Designing a minibinder against a bacterial SRPBCC domain-containing protein

Target, a bacterial SRPBCC domain-containing protein: MRQAEHTIPSETISLARWYRGVAVGAVWDDWTTAEGFSARWGPSGFEVSVSSSDFRAGGGLWYVMTAIAPDQIRFMERAGLDRATSVDVRIGEFLHGHRLTLVQSASFIPDVDPYDVTTTVEFGSTSGAVPGARIRVNLETMHDEDWTDRAVAGWRGQLRRLSRYLQSTRA

Starting binder: MTKEEKIKEILEIAAKELTKKYMKSPSSNSALASLGGTFEVVMKEIIKAYKEIEKIVKKEFKK

All structures and binding outcomes here are computed predictions, untested by experiment.

1. Q: Binder Ser30, in helix 2, has no stable target contact. Is predicted binding lower or higher after p.Ser30Lys? A: Higher, making this variant the incumbent, the design that subsequent substitutions build on. Lys30 grazes target Thr85 through Asp88, perhaps attracted by the aspartate's negative charge. Other binder residues gain packing against target Phe108 and Trp147.

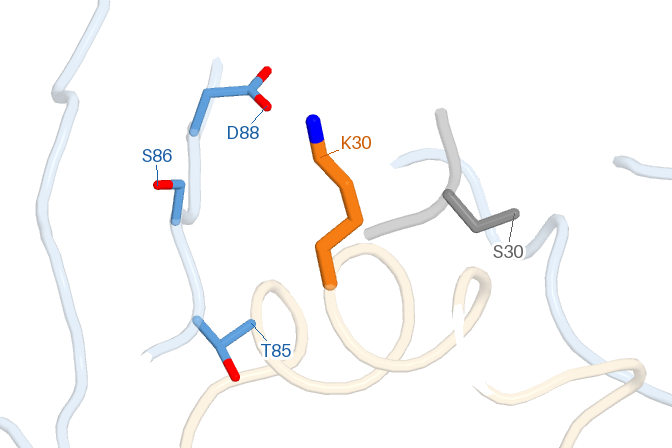
Binder p.Ser30Lys near target Thr85, Ser86 and Asp88, with the old side chain gray, the new orange and target residues blue. In every panel, a dashed line is a polar contact in that particular model; the text follows the consensus of the predictions, so the two can differ.

2. Q: Binder Leu35 (helix 2) contacts target Gln104 and Phe108; binder Glu54 (helix 3) grazes target Arg78. Is p.Leu35Met with p.Glu54Leu a predicted upgrade or downgrade? A: An upgrade, and both carry forward. Met35 additionally reaches target Val117 and Met142, while Leu54 makes no lasting contact. Methionine's longer, flexible chain probably helps, though neither substitution is tested alone.

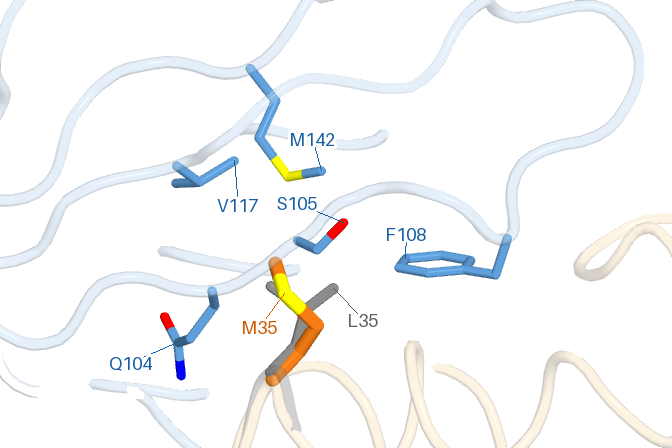
Binder p.Leu35Met amid target Gln104, Phe108, Val117 and Met142.

3. Q: Binder Lys21 (helix 1) brushes target Pro110; binder Ala33 (helix 2) rests against target Met65 and Val87. Is predicted binding impaired by p.Lys21Pro with p.Ala33Ile? A: Yes, severely; the incumbent stays. Pro21 still brushes Pro110, but Ile33 switches to target Phe108, which binder Met35 loses. Proline may disrupt the helix, and branched isoleucine may not fit alanine's space.

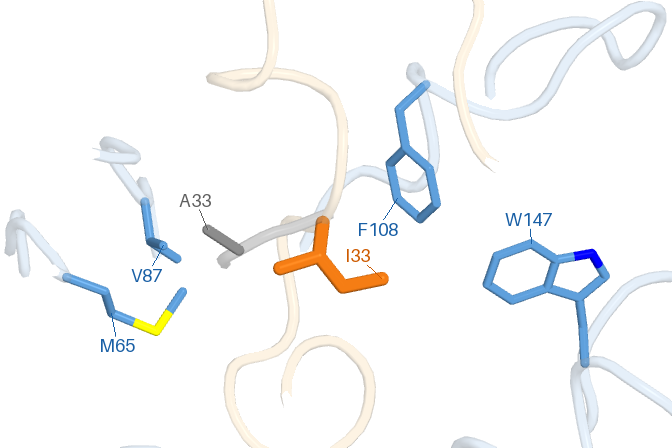
Binder p.Ala33Ile with target Met65, Val87, Phe108 and Trp147.

4. Q: Binder Asn29 (helix 2) meets target Leu81; binder Ile47 (helix 3) meets target Phe75. In which direction do p.Asn29Ile and p.Ile47Leu push predicted binding? A: Upward, giving a new incumbent. Both keep their partners, and binder Lys51 adds packing against target Asp71. Nonpolar isoleucine plausibly suits Leu81 better than an amide does, but either substitution could be responsible.

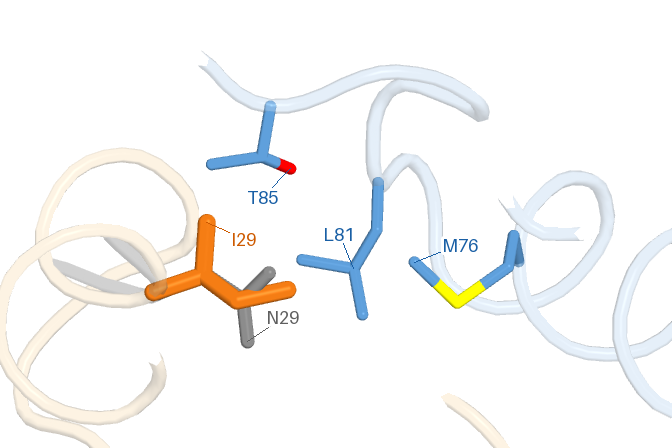
Binder p.Asn29Ile near target Met76, Leu81 and Thr85.

5. Q: Binder Leu32, in helix 2, lies against target Phe108. Is predicted binding lower or higher after p.Leu32Tyr? A: Lower, so leucine stays. Tyr32 adds target Trp147, but binder Tyr22 loses target Arg150 and binder Ala31 loses target Phe108. The bulky ring may gain its contact by displacing neighbors.

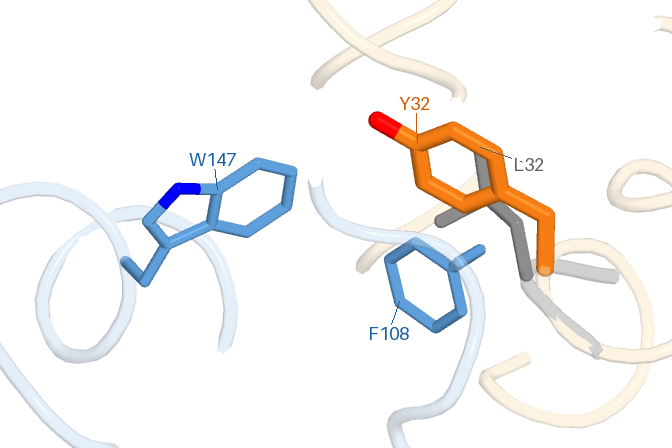
Binder p.Leu32Tyr with target Phe108 and Trp147.

6. Q: Binder Ala15 (helix 1) contacts target Phe75, Arg78 and Ala79; binder Phe39 (helix 3) contacts target Pro43, Phe46 and Met65. Is p.Ala15Gly with p.Phe39Leu a predicted upgrade or downgrade? A: A downgrade, and both are dropped. Gly15 only skims Arg78 and Ala79, nearby helix 1 contacts disappear, and Leu39 misses Phe46. A looser helix, lost aromatic packing or both could explain this.

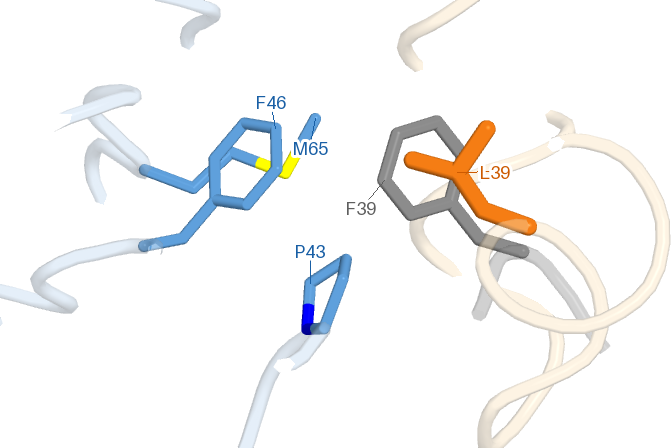
Binder p.Phe39Leu beside target Pro43, Phe46 and Met65.

7. Q: In binder helix 3, Val41 touches target Arg150 and Ala153, and Ile46 touches target Phe75. Is predicted binding impaired by p.Val41Glu with p.Ile46Tyr? A: Yes, so neither is kept. Both retain their partners, but binder Leu11, Thr19 and Lys51 lose packing. Tyrosine's bulk may shift the helices, or glutamate may fit poorly despite the nearby arginine.

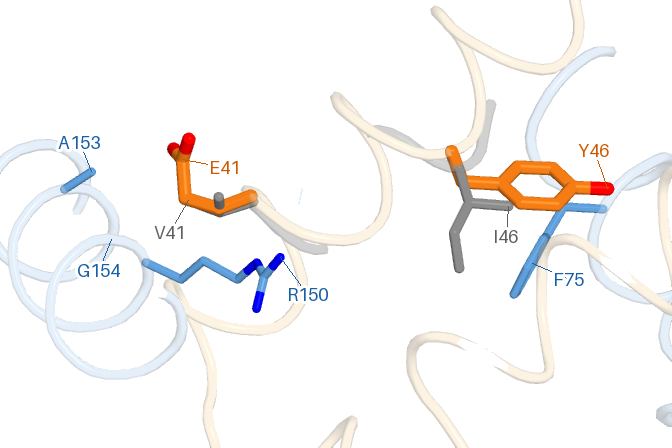
Binder p.Val41Glu and p.Ile46Tyr with target Phe75, Arg150 and Ala153.

8. Q: Binder Pro26, in helix 2, lightly touches target Gly80 and Leu81. In which direction does p.Pro26Lys push predicted binding? A: Essentially nowhere; the incumbent holds. Lys26 hydrogen-bonds to the Gly80 backbone, a gain possibly offset by losing proline's rigidity.

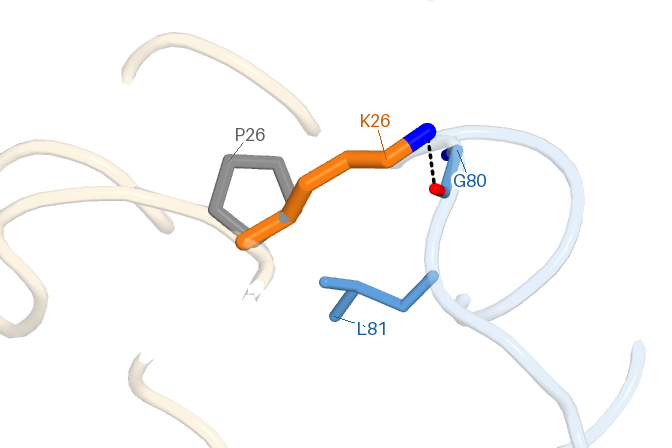
Binder p.Pro26Lys near target Gly80 and Leu81.

9. Q: Binder Ser28, in helix 2, contacts target Phe108. Is predicted binding lower or higher after p.Ser28Met? A: Neither; it is essentially the same, and serine stays. Met28 also reaches target Ser107, but touching this small polar residue probably buries little hydrophobic surface.

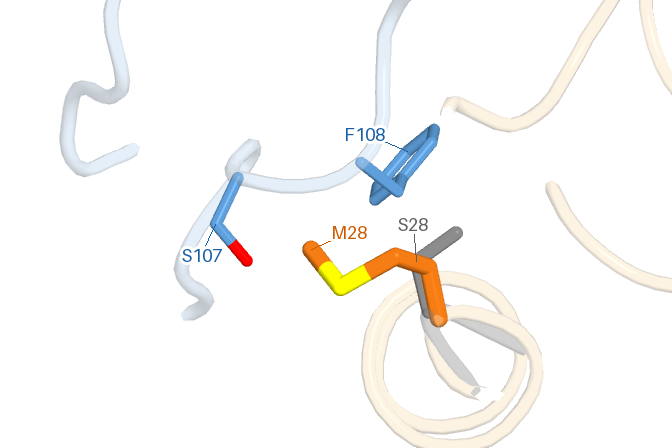
Binder p.Ser28Met beside target Ser107 and Phe108.

10. Q: In binder helix 2, Ala31 touches target Phe108, and the Ser34 backbone hydrogen-bonds to target Gln104. Is p.Ala31Ser with p.Ser34Ala a predicted upgrade or downgrade? A: Neither; this sideways move is not adopted. Ala34 keeps the backbone bond. Ser31 adds hydrogen bonds to target Ser105 and Ser107, which may merely replace bonds to water.

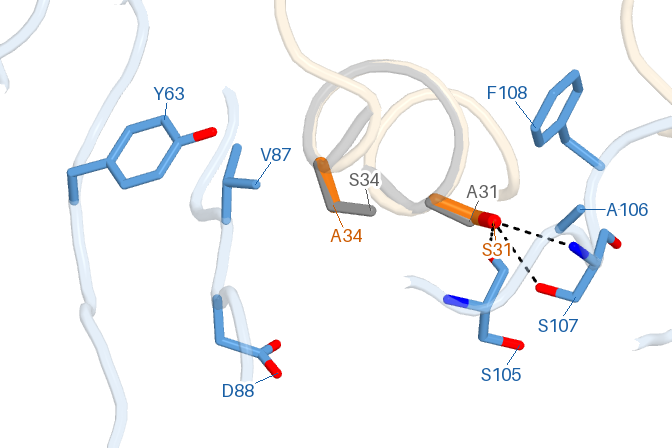
Binder p.Ala31Ser and p.Ser34Ala with target Tyr63, Ser105, Ser107 and Phe108.

11. Q: Binder Leu32 leans on target Phe108, and binder Phe39 on target Pro43, Phe46 and Met65. Is predicted binding impaired by p.Leu32Gln with p.Phe39Arg? A: Yes, greatly; both are discarded. Gln32 trades its packing for a backbone hydrogen bond with target Ser86, while Arg39 leaves its three partners for Phe108. Polar side chains likely suit these hydrophobic surfaces poorly, though their separate costs are unknown.

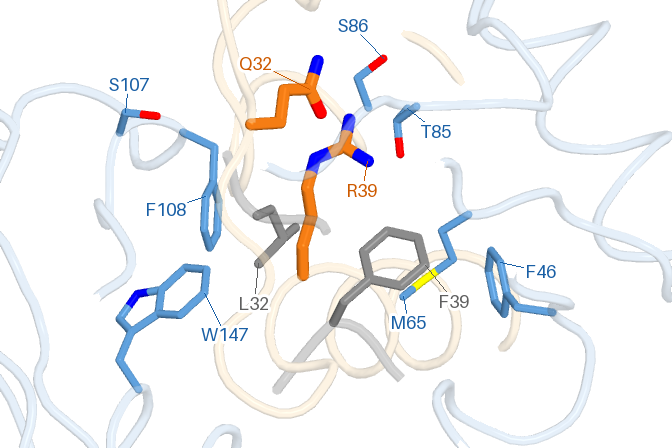
Binder p.Leu32Gln and p.Phe39Arg with target Phe46, Met65, Ser86 and Phe108.

12. Q: Binder Ala33 contacts target Met65 and Val87, its backbone bonding to target Tyr63; binder Met35 contacts target Gln104, Phe108, Val117 and Met142. In which direction do p.Ala33Tyr and p.Met35Leu push predicted binding? A: Downward; the incumbent remains. Tyr33 keeps alanine's contacts and adds target Thr85, but Leu35 loses Val117 and Met142. Methionine's reach seems useful, as in round 2, although tyrosine may also crowd the interface.

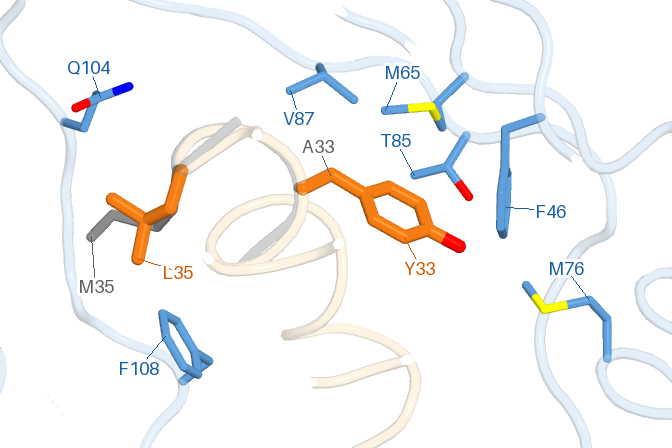
Binder p.Ala33Tyr and p.Met35Leu with target Met65, Thr85, Val87, Gln104 and Phe108.

13. Q: Binder Lys20 (helix 1) skims target Pro110; binder Val41 contacts target Arg150 and Ala153. Is predicted binding lower or higher after p.Lys20Arg with p.Val41Ile? A: About the same, and neither carries forward. Arg20 still skims Pro110, and Ile41 adds target Gly154. Both substitutions conserve side-chain chemistry, which probably explains the tolerance.

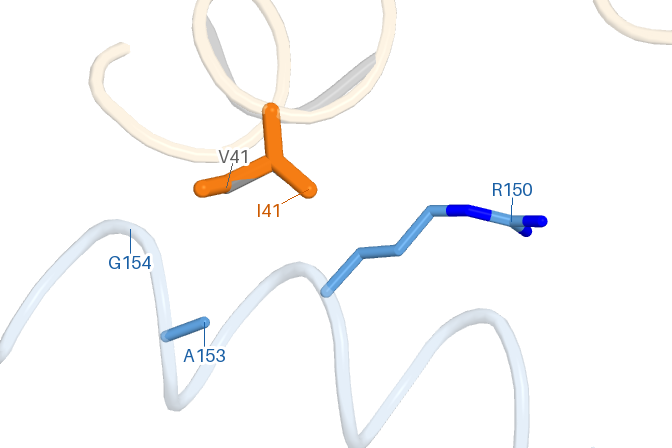
Binder p.Val41Ile beside target Arg150, Ala153 and Gly154.

14. Q: Binder Met23, in a loop, brushes target Leu81, Phe108 and Pro110; binder Glu45 (helix 3) forms a salt bridge with target Arg150. Is p.Met23Glu with p.Glu45Met a predicted upgrade or downgrade? A: A large downgrade, and it is set aside. The binder cannot be placed reliably, so its contacts are unknown. Removing the salt bridge and putting a charge near nonpolar residues are both plausible causes.

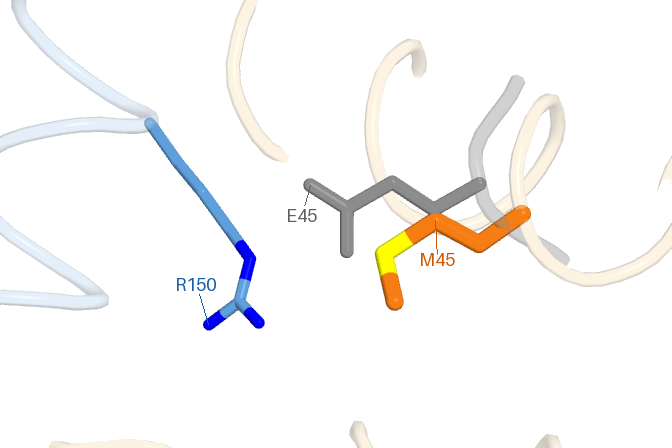
Binder p.Glu45Met, overlaid on the incumbent's pose, with target Arg150.

15. Q: Binder Glu4 (helix 1) has no persistent target contact; binder Val41 meets target Arg150 and Ala153. Is predicted binding impaired by p.Glu4Lys with p.Val41Ile? A: No, it is preserved, and the incumbent stands. Lys4 also lacks a partner, so the charge reversal probably matters little. Ile41 again reaches target Gly154 without evident benefit.

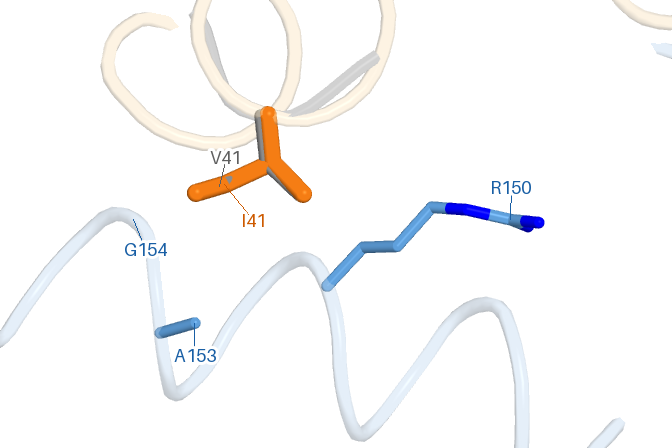
Binder p.Val41Ile with target Arg150, Ala153 and Gly154.

16. Q: Binder Glu12 (helix 1) lies against target Arg78; binder Tyr50 (helix 3) hydrogen-bonds to that arginine and touches target Phe75. In which direction do p.Glu12Met and p.Tyr50His push predicted binding? A: Downward, so both are dropped. Met12 only grazes Arg78, while His50 touches Phe75 and Arg78 without the hydrogen bond. The arginine may prefer an acidic neighbor, tyrosine's hydroxyl or both.

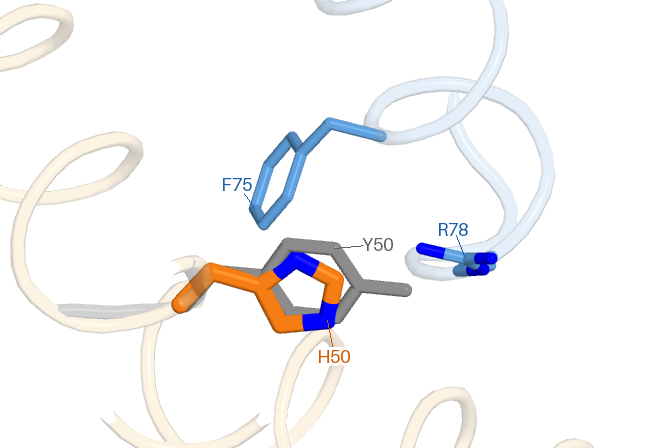
Binder p.Tyr50His beside target Phe75 and Arg78.

17. Q: Binder Ile46 rests on target Phe75. Is predicted binding lower or higher after p.Ile46Met? A: Essentially unchanged, so isoleucine stays. Met46 keeps the contact, suggesting that another aliphatic side chain can serve here. Contacts gained and lost elsewhere may cancel out.

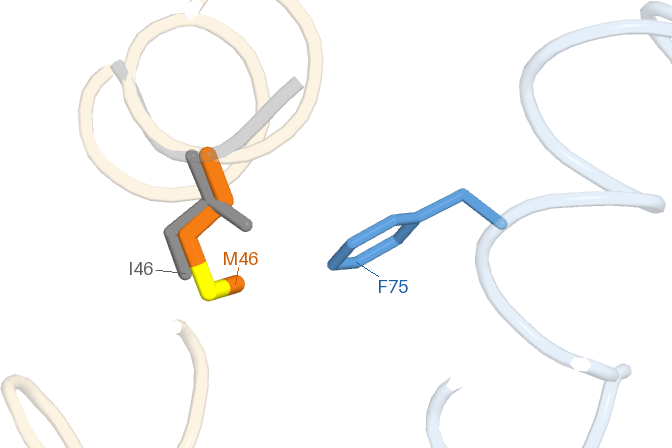
Binder p.Ile46Met beside target Phe75.

18. Q: Binder Glu12 contacts target Arg78; binder Phe39 sits against target Pro43, Phe46 and Met65. Is p.Glu12Arg with p.Phe39Lys a predicted upgrade or downgrade? A: A steep downgrade, and neither is kept. No dependable model of the complex emerges. Arg12 may repel Arg78, and Lys39 would bring charge into a hydrophobic patch, echoing round 11.

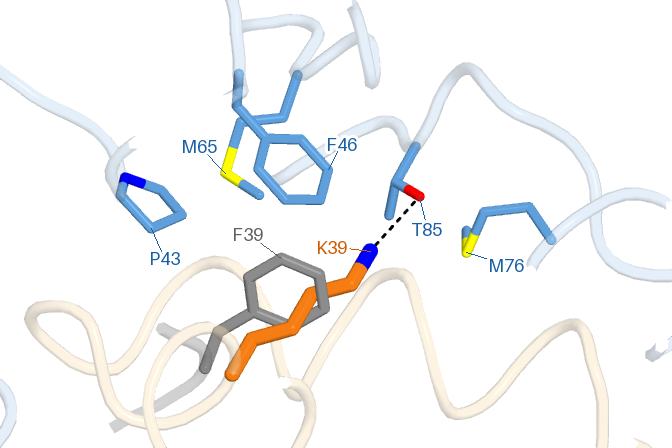
Binder p.Phe39Lys with target Pro43, Phe46 and Met65.

The best design is the incumbent from round 4, carrying p.Asn29Ile, p.Ser30Lys, p.Leu35Met, p.Ile47Leu and p.Glu54Leu. Its interface is confidently modelled, and its predicted binding is far better than the starting binder's.

Final binder: MTKEEKIKEILEIAAKELTKKYMKSPSSIKALASMGGTFEVVMKEILKAYKEILKIVKKEFKK

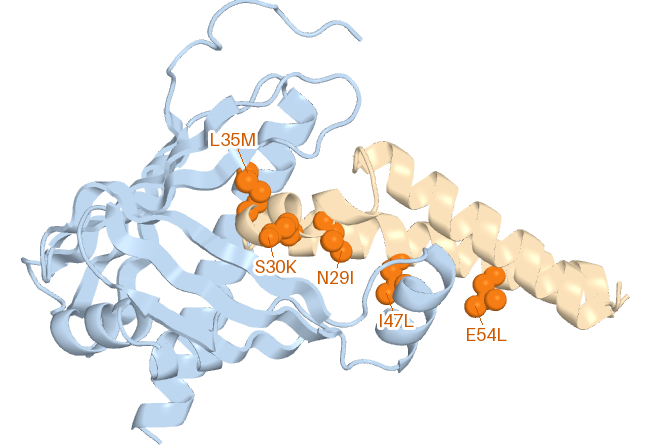
The final complex, with the target pale blue, the binder pale orange and substituted side chains as orange spheres.

The predictions favor a binder that matches this target's hydrophobic patches in both size and chemistry. At the center, that means aromatic Phe39 against target Pro43, Phe46 and Met65, flexible Met35 reaching target Val117 and Met142, Leu32 on target Phe108, and small Ala33 beside target Val87. Nonpolar binder Ala15, Ile46 and Leu47 cover target Phe75, while binder Ile29 meets target Leu81.

Around this packing, they favor binder Lys30 near target Asp88, the only improvement isolated by a single substitution. They also favor keeping binder Glu45 paired with target Arg150, and binder Glu12 and Tyr50 beside target Arg78, though that evidence comes from paired substitutions.

The predictions disfavor tyrosine at binder position 32. Less certainly, they argue against charge at 23 or 39, bulk at 33, glycine at 15, proline at 21, and Glu41 combined with Tyr46. Extra contacts at positions 26, 28, 31 and 41 bring no clear predicted gain.